The target, a nonstructural protein or one domain of it, had the sequence: MIYNVYAIDDLKTTYLSPALAPSHAAAIRDFKLAYAQPGTPLHECPEDFRLVLLGTYDNSNGKLSACELEVIFDGKNLNAGEDAR

The starting design, a minibinder of 94 residues, had the sequence: SEAEEERLQRQLDAIESEVNYAQMLLDAGQYDEFFAAARRLKRAFKRFARAAKDYVAEFGIEFLALYWRLVQLVSRAAEETGDDDAYDFLLDNN

The two are predicted to dock like this:
């Protein structure tokens, strides 16, 4: 099966550990789950973060292929319609 | 204070050890044990978030990196078990 490879990019520091997801929609769901936890810079300043596609991984043959980096979801859009308190 | 930061770092070190353990359970296909560990981890992250609320600059990136790992493990477990509701506990932030 071919997976997409994603990472959270902190614009002020470095990329976090890469993760596999079968689709952009699944990766975006995971990014939103990460955002929901209070006490992180992602929750406090989501505009500093982006979900980025890094490439693909085919688990049938172990082939990892890099792509040109693509922002899949901008962190500034995570708090749309959310009431903060 | 230096003492509070040392206590918080020990909490994160313990969380990291439990994330490593949860990953091992998932890699071994031990799903019931994995979800039990993941639920304990969610509670530990909630406790850490409260204890470290004034220290986001100092600990926030390490906290996020560990929590991102937990989210990824739970998402993988949900896919492997076919349980679409398996990650609902991650939304309990109270």

The site centred on a helical stretch of the target bearing R29, D30, L33 and A34, the loop from Q37 to T40, and a hydrophobic patch formed by I8, L16, L42 and F49. The binder laid its third helix across this surface, flanked by its second and fourth. All structures and outcomes described here were computed, and none was measured.

The first mutant combined F63L, Q72N, E79F and Y87V, and predicted binding went up. On the third helix, F79 packed against the target's M1 and P22, where the glutamate had only grazed P22, suggesting that this spot suited a large nonpolar group. N72 preserved the hydrogen bond to target D30, whereas L63 lost contact with target Q37 and G39, and V87 gave up a hydrogen bond to target R29. All four replacements were carried forward.

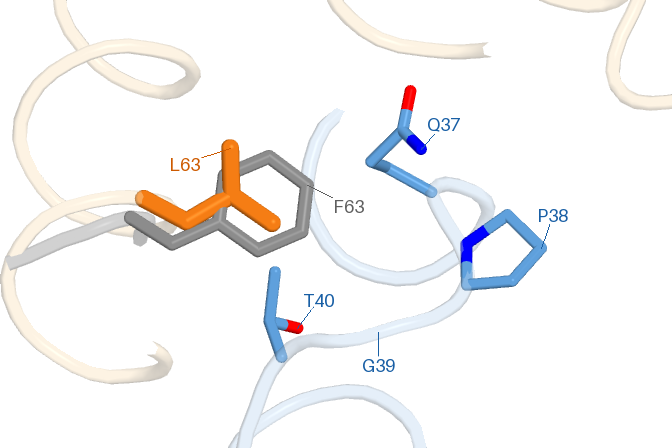
F63L near target Q37 to T40, with the old side chain in gray, the new one in orange and target residues in blue. These views use one predicted model apiece and draw its polar contacts as dashes; the discussion ignores those that don't recur across predictions.

With V56L, L64Y, Y67N and S75A included, the binder was predicted to fall far short of the best design so far. It could not be placed reliably on the target. Binder L64 had occupied the hydrophobic patch, Y67 had rested on target A34 and Q37, and S75 had hydrogen bonded to target D30, so several supports may have gone at once.

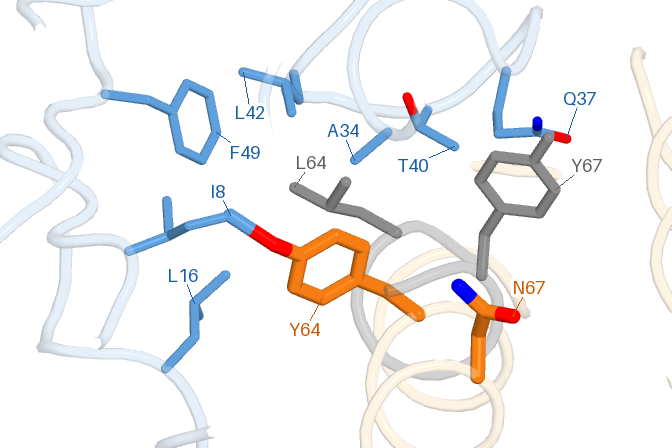
L64Y and Y67N with target L16, A34, Q37, L42 and F49.

Compared with the best design so far, the mutant carrying K53S, I61M, A65Q and D88L showed a gain in predicted affinity. M61 retained the contact with target P41 and also reached D10, plausibly through its longer, flexible chain, although binder V56 lost touch with P41. Q65 lay against target L16 as the alanine had, and binder positions 53 and 88 made no lasting contact before or after. These replacements were all retained.

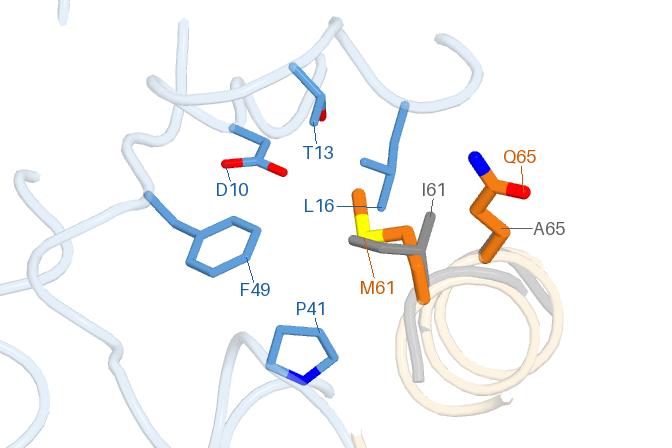
I61M and A65Q with target D10, L16 and P41.

Swapping in K42M, F45Y, V71I and F79Q left a much weaker predicted binder. M42 could not repeat the lysine's hydrogen bond to target Q37, and Q79 kept target P22 but lost M1. Added packing, by Y45 on target Q37 and I71 on target A34, apparently did not compensate.

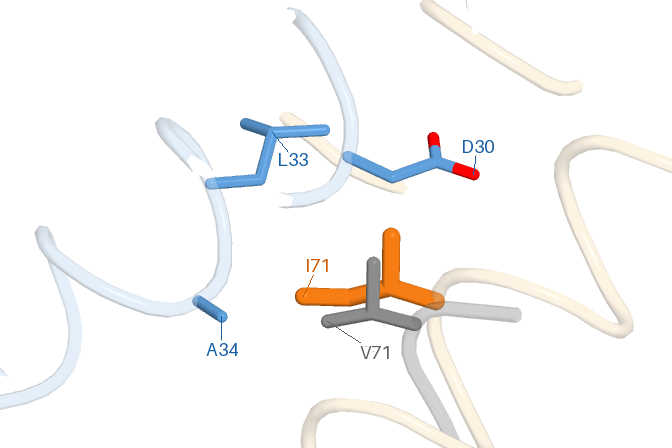
V71I with target D30, L33 and A34.

When K42F, A49V, D84Y and L90M were made, computed binding dropped sharply. V49 gained packing on target P38, but F42 forfeited the bond to target Q37. The fourth helix also seemed to loosen, since M90 only brushed target L33, on which the leucine had packed, and V87 came away from target R29 and L33.

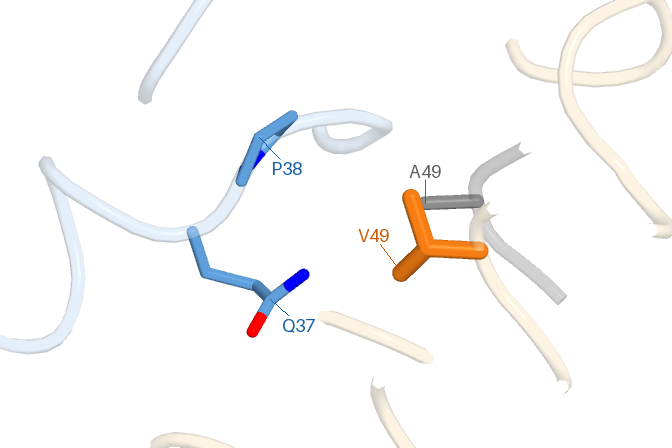
A49V with target Q37 and P38.

A mutant including E18R, Q65R, S75R and F79H was expected to trail the best design so far by a wide margin. R75 turned the serine's hydrogen bond with target D30 into a salt bridge, but brought positive charge close to target R29. The binder shifted, its K42 and N72 lost their hydrogen bonds, and R65 and H79 retained little of the earlier packing. Repulsion or crowding may have contributed.

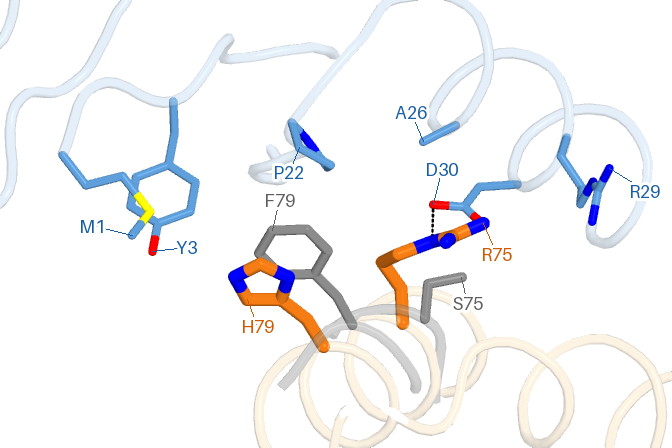
S75R and F79H with target M1, P22, R29 and D30.

Relative to the best design so far, F45Q, L64M, S75E and N93Q brought a large loss of modelled affinity. E75 formed a salt bridge with target R29 but lay near D30, so either charge at this position met a like-charged neighbour. M64 exchanged target L16 for I8 and P41, while Q93 lost the hydrogen bond to the backbone of target A36.

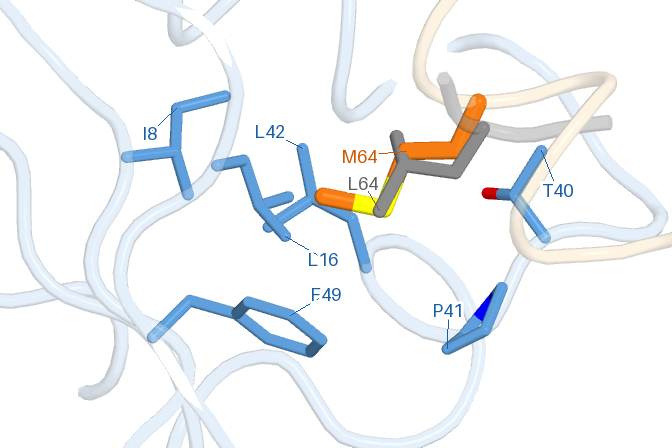
L64M with target I8, L16, P41, L42 and F49.

Introducing L63M, L64M, L90N and L91A made the binder far weaker in the prediction. Both fourth-helix leucines had packed on target L33, and neither the polar N90 nor the short A91 held it, which probably cost hydrophobic burial. M63 kept its predecessor's contacts, but M64 again left target L16, and binder W68 lost its hydrogen bond to the backbone of target S17.

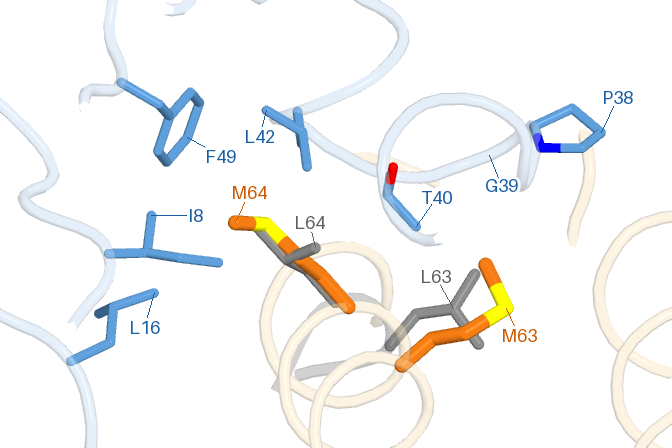
L64M and L63M with target I8, L16, G39, T40 and F49.

With W68T, V71H, S75R and V87Y, predicted binding fell steeply, and no dependable bound arrangement emerged. Binder W68 had spanned target I8, L16, A19 and D30 while bonding to the S17 backbone, a reach that threonine could hardly match. H71 also put a polar ring where valine had met target L33, so the cause remained ambiguous.

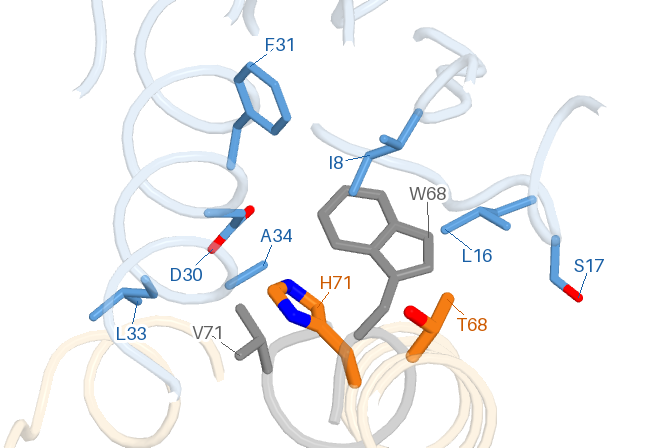
W68T and V71H with target I8, L16, S17, D30 and L33.

The mutant containing K42L, V71F, N72D and L90E was computed to lag far behind the best design so far. F71 extended the valine's contacts to target A34 and Q37. However, D72 lost the hydrogen bond to target D30, consistent with two carboxylates pairing poorly, and L42 and E90 no longer engaged target Q37 and L33, respectively.

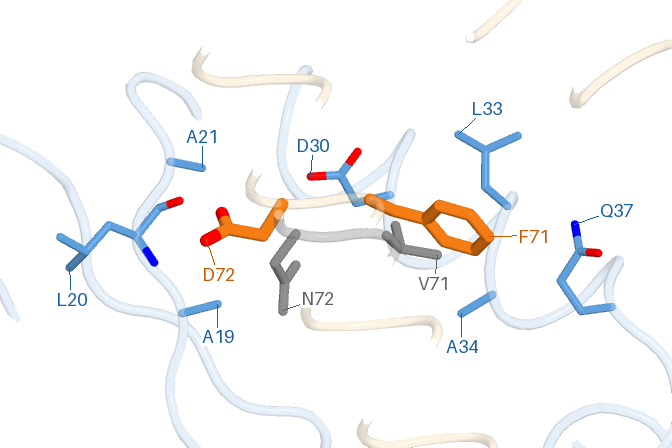
V71F and N72D with target A19, D30, L33, A34 and Q37.

Against the best design so far, the binder carrying K42H, V56I, Y67I and L91Q showed essentially no change in predicted affinity. H42 still hydrogen bonded to target Q37, I67 still packed on target A34 and Q37, and Q91 still met target L33. This continuity may explain the tolerance. I56 added target P41 and E44 without an overall gain, and the replacements were not adopted.

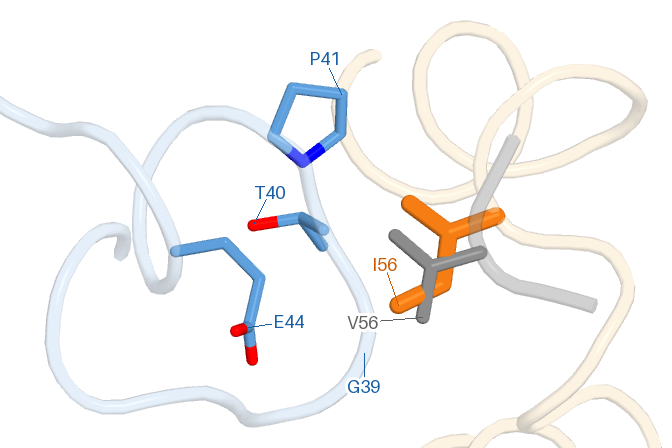
V56I with target G39, P41 and E44.

Swapping in A49S, L63V, L64F and Q65S gave a much poorer predicted binder. F64 stayed in the hydrophobic patch, gaining target I8 and P41 but losing T40. The shorter V63 and S65 scarcely reached target G39 and L16, respectively, suggesting that packing had thinned on both sides of the new ring.

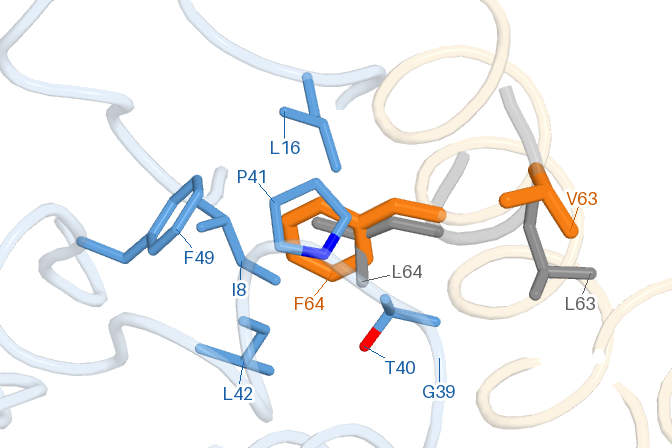
L64F and L63V with target I8, L16, G39, T40 and F49.

When V56Q, G60V, L63A and N72S were made, modelled binding declined severely, leaving the binder's position uncertain. Its G60 had lain just beside target G39 to P41, where valine might have lacked room. Shortening binder positions 63 and 72 could also have removed packing on target G39 and T40 and a hydrogen bond to D30.

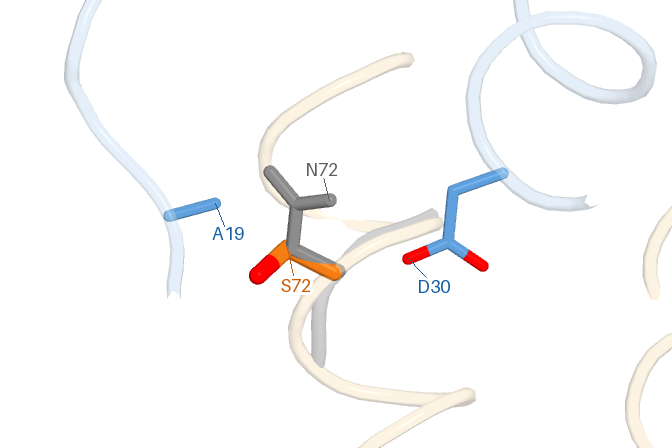
N72S with target A19 and D30, the mutant overlaid on the earlier design's pose.

With G60Y, L64I, Y67E and W68K included, the binder was predicted to do far worse than the best design so far. No reliable complex was obtained. Lysine put a charge where the tryptophan had covered target I8 and L16, a likely penalty, although a bulky tyrosine in place of glycine might also have obstructed binding.

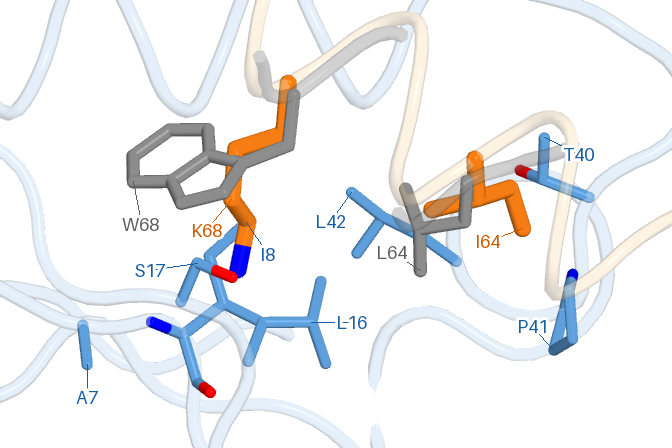
W68K and L64I with target I8, L16, S17 and L42, the mutant overlaid on the earlier design's pose.

Compared with the best design so far, the L64T, Q65I, W68R and N72L mutant lost much of its predicted affinity and found no convincing placement. Binder positions 64 and 68, which had faced the hydrophobic patch, became polar or charged, while position 72, a partner of target D30, became nonpolar. The chemistry thus appeared mismatched in both regions.

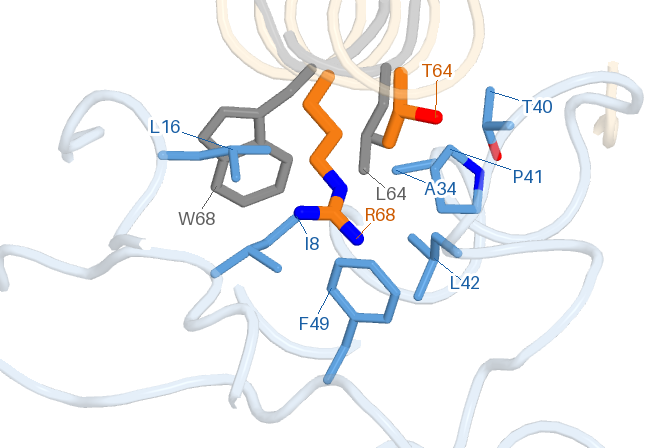
W68R and L64T with target I8, L16, L42 and F49, the mutant overlaid on the earlier design's pose.

Introducing V56S, W68N, L91F and N93V left a far weaker computed binder, whose contacts could not be assigned with confidence. Asparagine could donate a hydrogen bond but lacked the tryptophan's broad ring, and valine had no side-chain donor for the backbone of target A36. Either deficiency could have mattered.

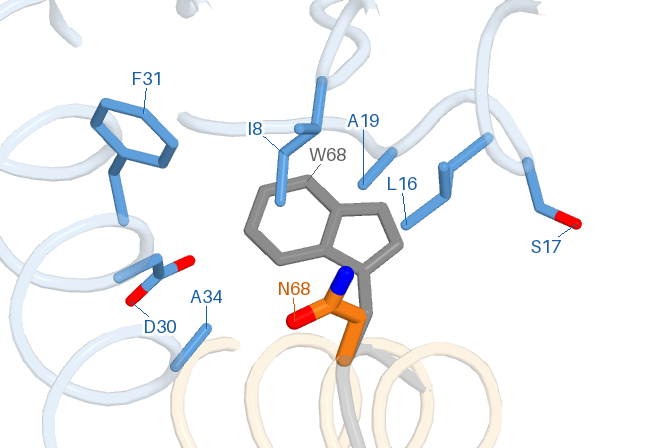
W68N with target I8, L16, S17, A19 and D30, the mutant overlaid on the earlier design's pose.

After A49Y, F79I, V87A and N93S were made, predicted binding went down markedly. Although Y49 packed on target P38, I79 lost target M1, A87 lost target L33 and most of its contact with R29, and S93 left target A36 and P38. The smaller side chains seemed unable to reach their former partners.

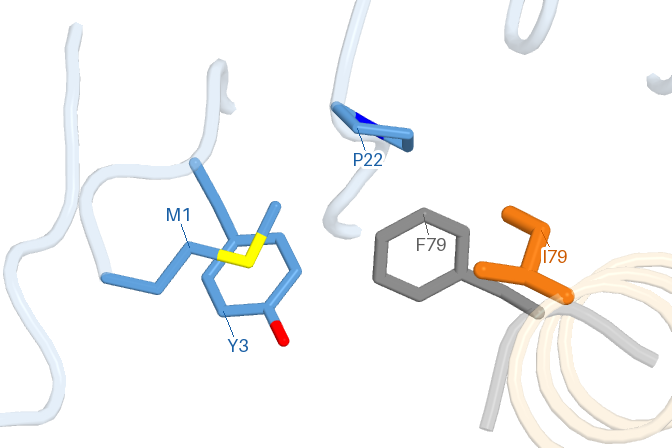
F79I with target M1, Y3 and P22.

The mutant including A49G, D54G, M61L and F79H was expected to bind far less well than the best design so far. L61 only skimmed target D10 and P41, on which methionine had packed, and binder K42 lost its bond to target Q37. H79 kept target M1 and P22 this time. The new glycines may have made the binder more flexible, which the contacts could not establish.

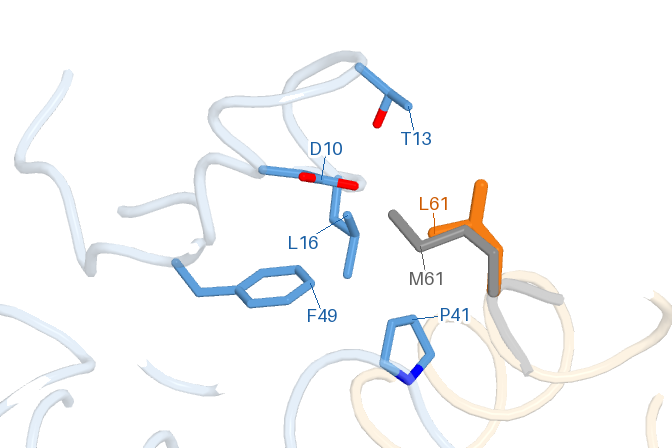
M61L with target D10, L16 and P41.

Relative to the best design so far, the binder carrying F45T, M61F, L63T and V71K showed a large loss of predicted affinity, with no trustworthy binding geometry. Binder V71 had packed on target D30 and L33, and lysine, despite a charge complementary to D30, may have fitted poorly there. F61 and T63 could also have disturbed packing along target G39 to P41.

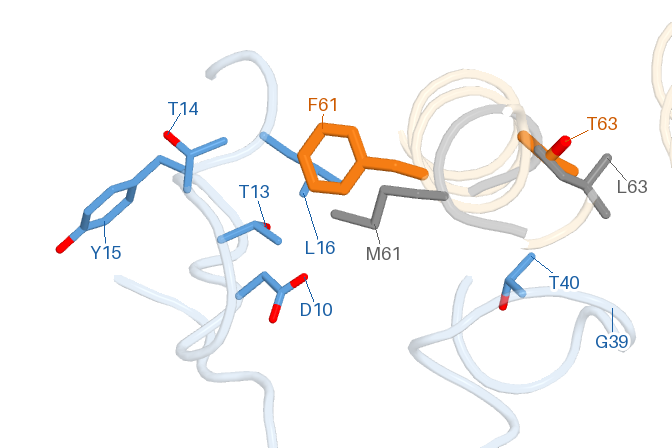
M61F and L63T with target D10, L16, G39 and T40.

The best design overall was the third mutant, which carried K53S, I61M, F63L, A65Q, Q72N, E79F, Y87V and D88L. Its interface was modelled confidently, and it was predicted to bind far better than the starting design.

Its sequence was: SEAEEERLQRQLDAIESEVNYAQMLLDAGQYDEFFAAARRLKRAFKRFARAASDYVAEFGMELLQLYWRLVNLVSRAAFETGDDDAVLFLLDNN

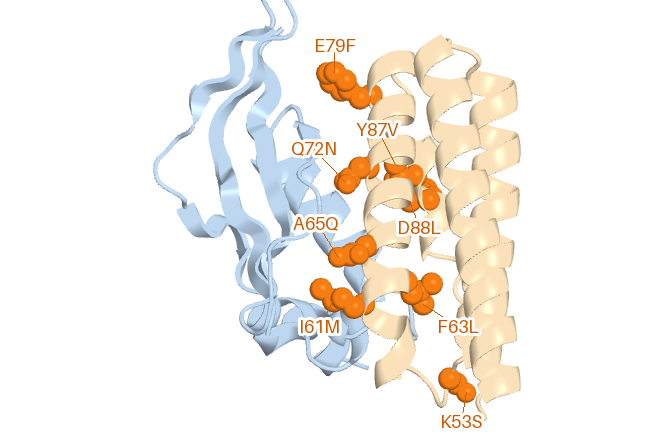
The final complex, with the target in pale blue, the binder in pale orange and side chains differing from the start as orange spheres.

Because replacements always came in groups, preferences at single positions remained inferences. The predictions favored a third helix with L64 and W68 on the target's hydrophobic patch, a compact V71 against target L33, and the small, neutral donors N72 and S75 facing target D30. Toward the ends of that helix, they favored a flexible M61 beside target D10 and P41 and an aromatic F79 over target M1 and P22. Around it, they favored nonpolar V87 and L90 on target L33, N93 at the backbone of target A36, and lysine or histidine at position 42 to bond with target Q37. Binder positions 56, 67 and 91 tolerated a set of replacements that preserved their contacts. The predictions disfavored mutants that replaced the binder's L64, W68 or V71, enlarged G60, put a charge at position 72 or 75, or stripped the packing from target L33, even when new contacts formed elsewhere.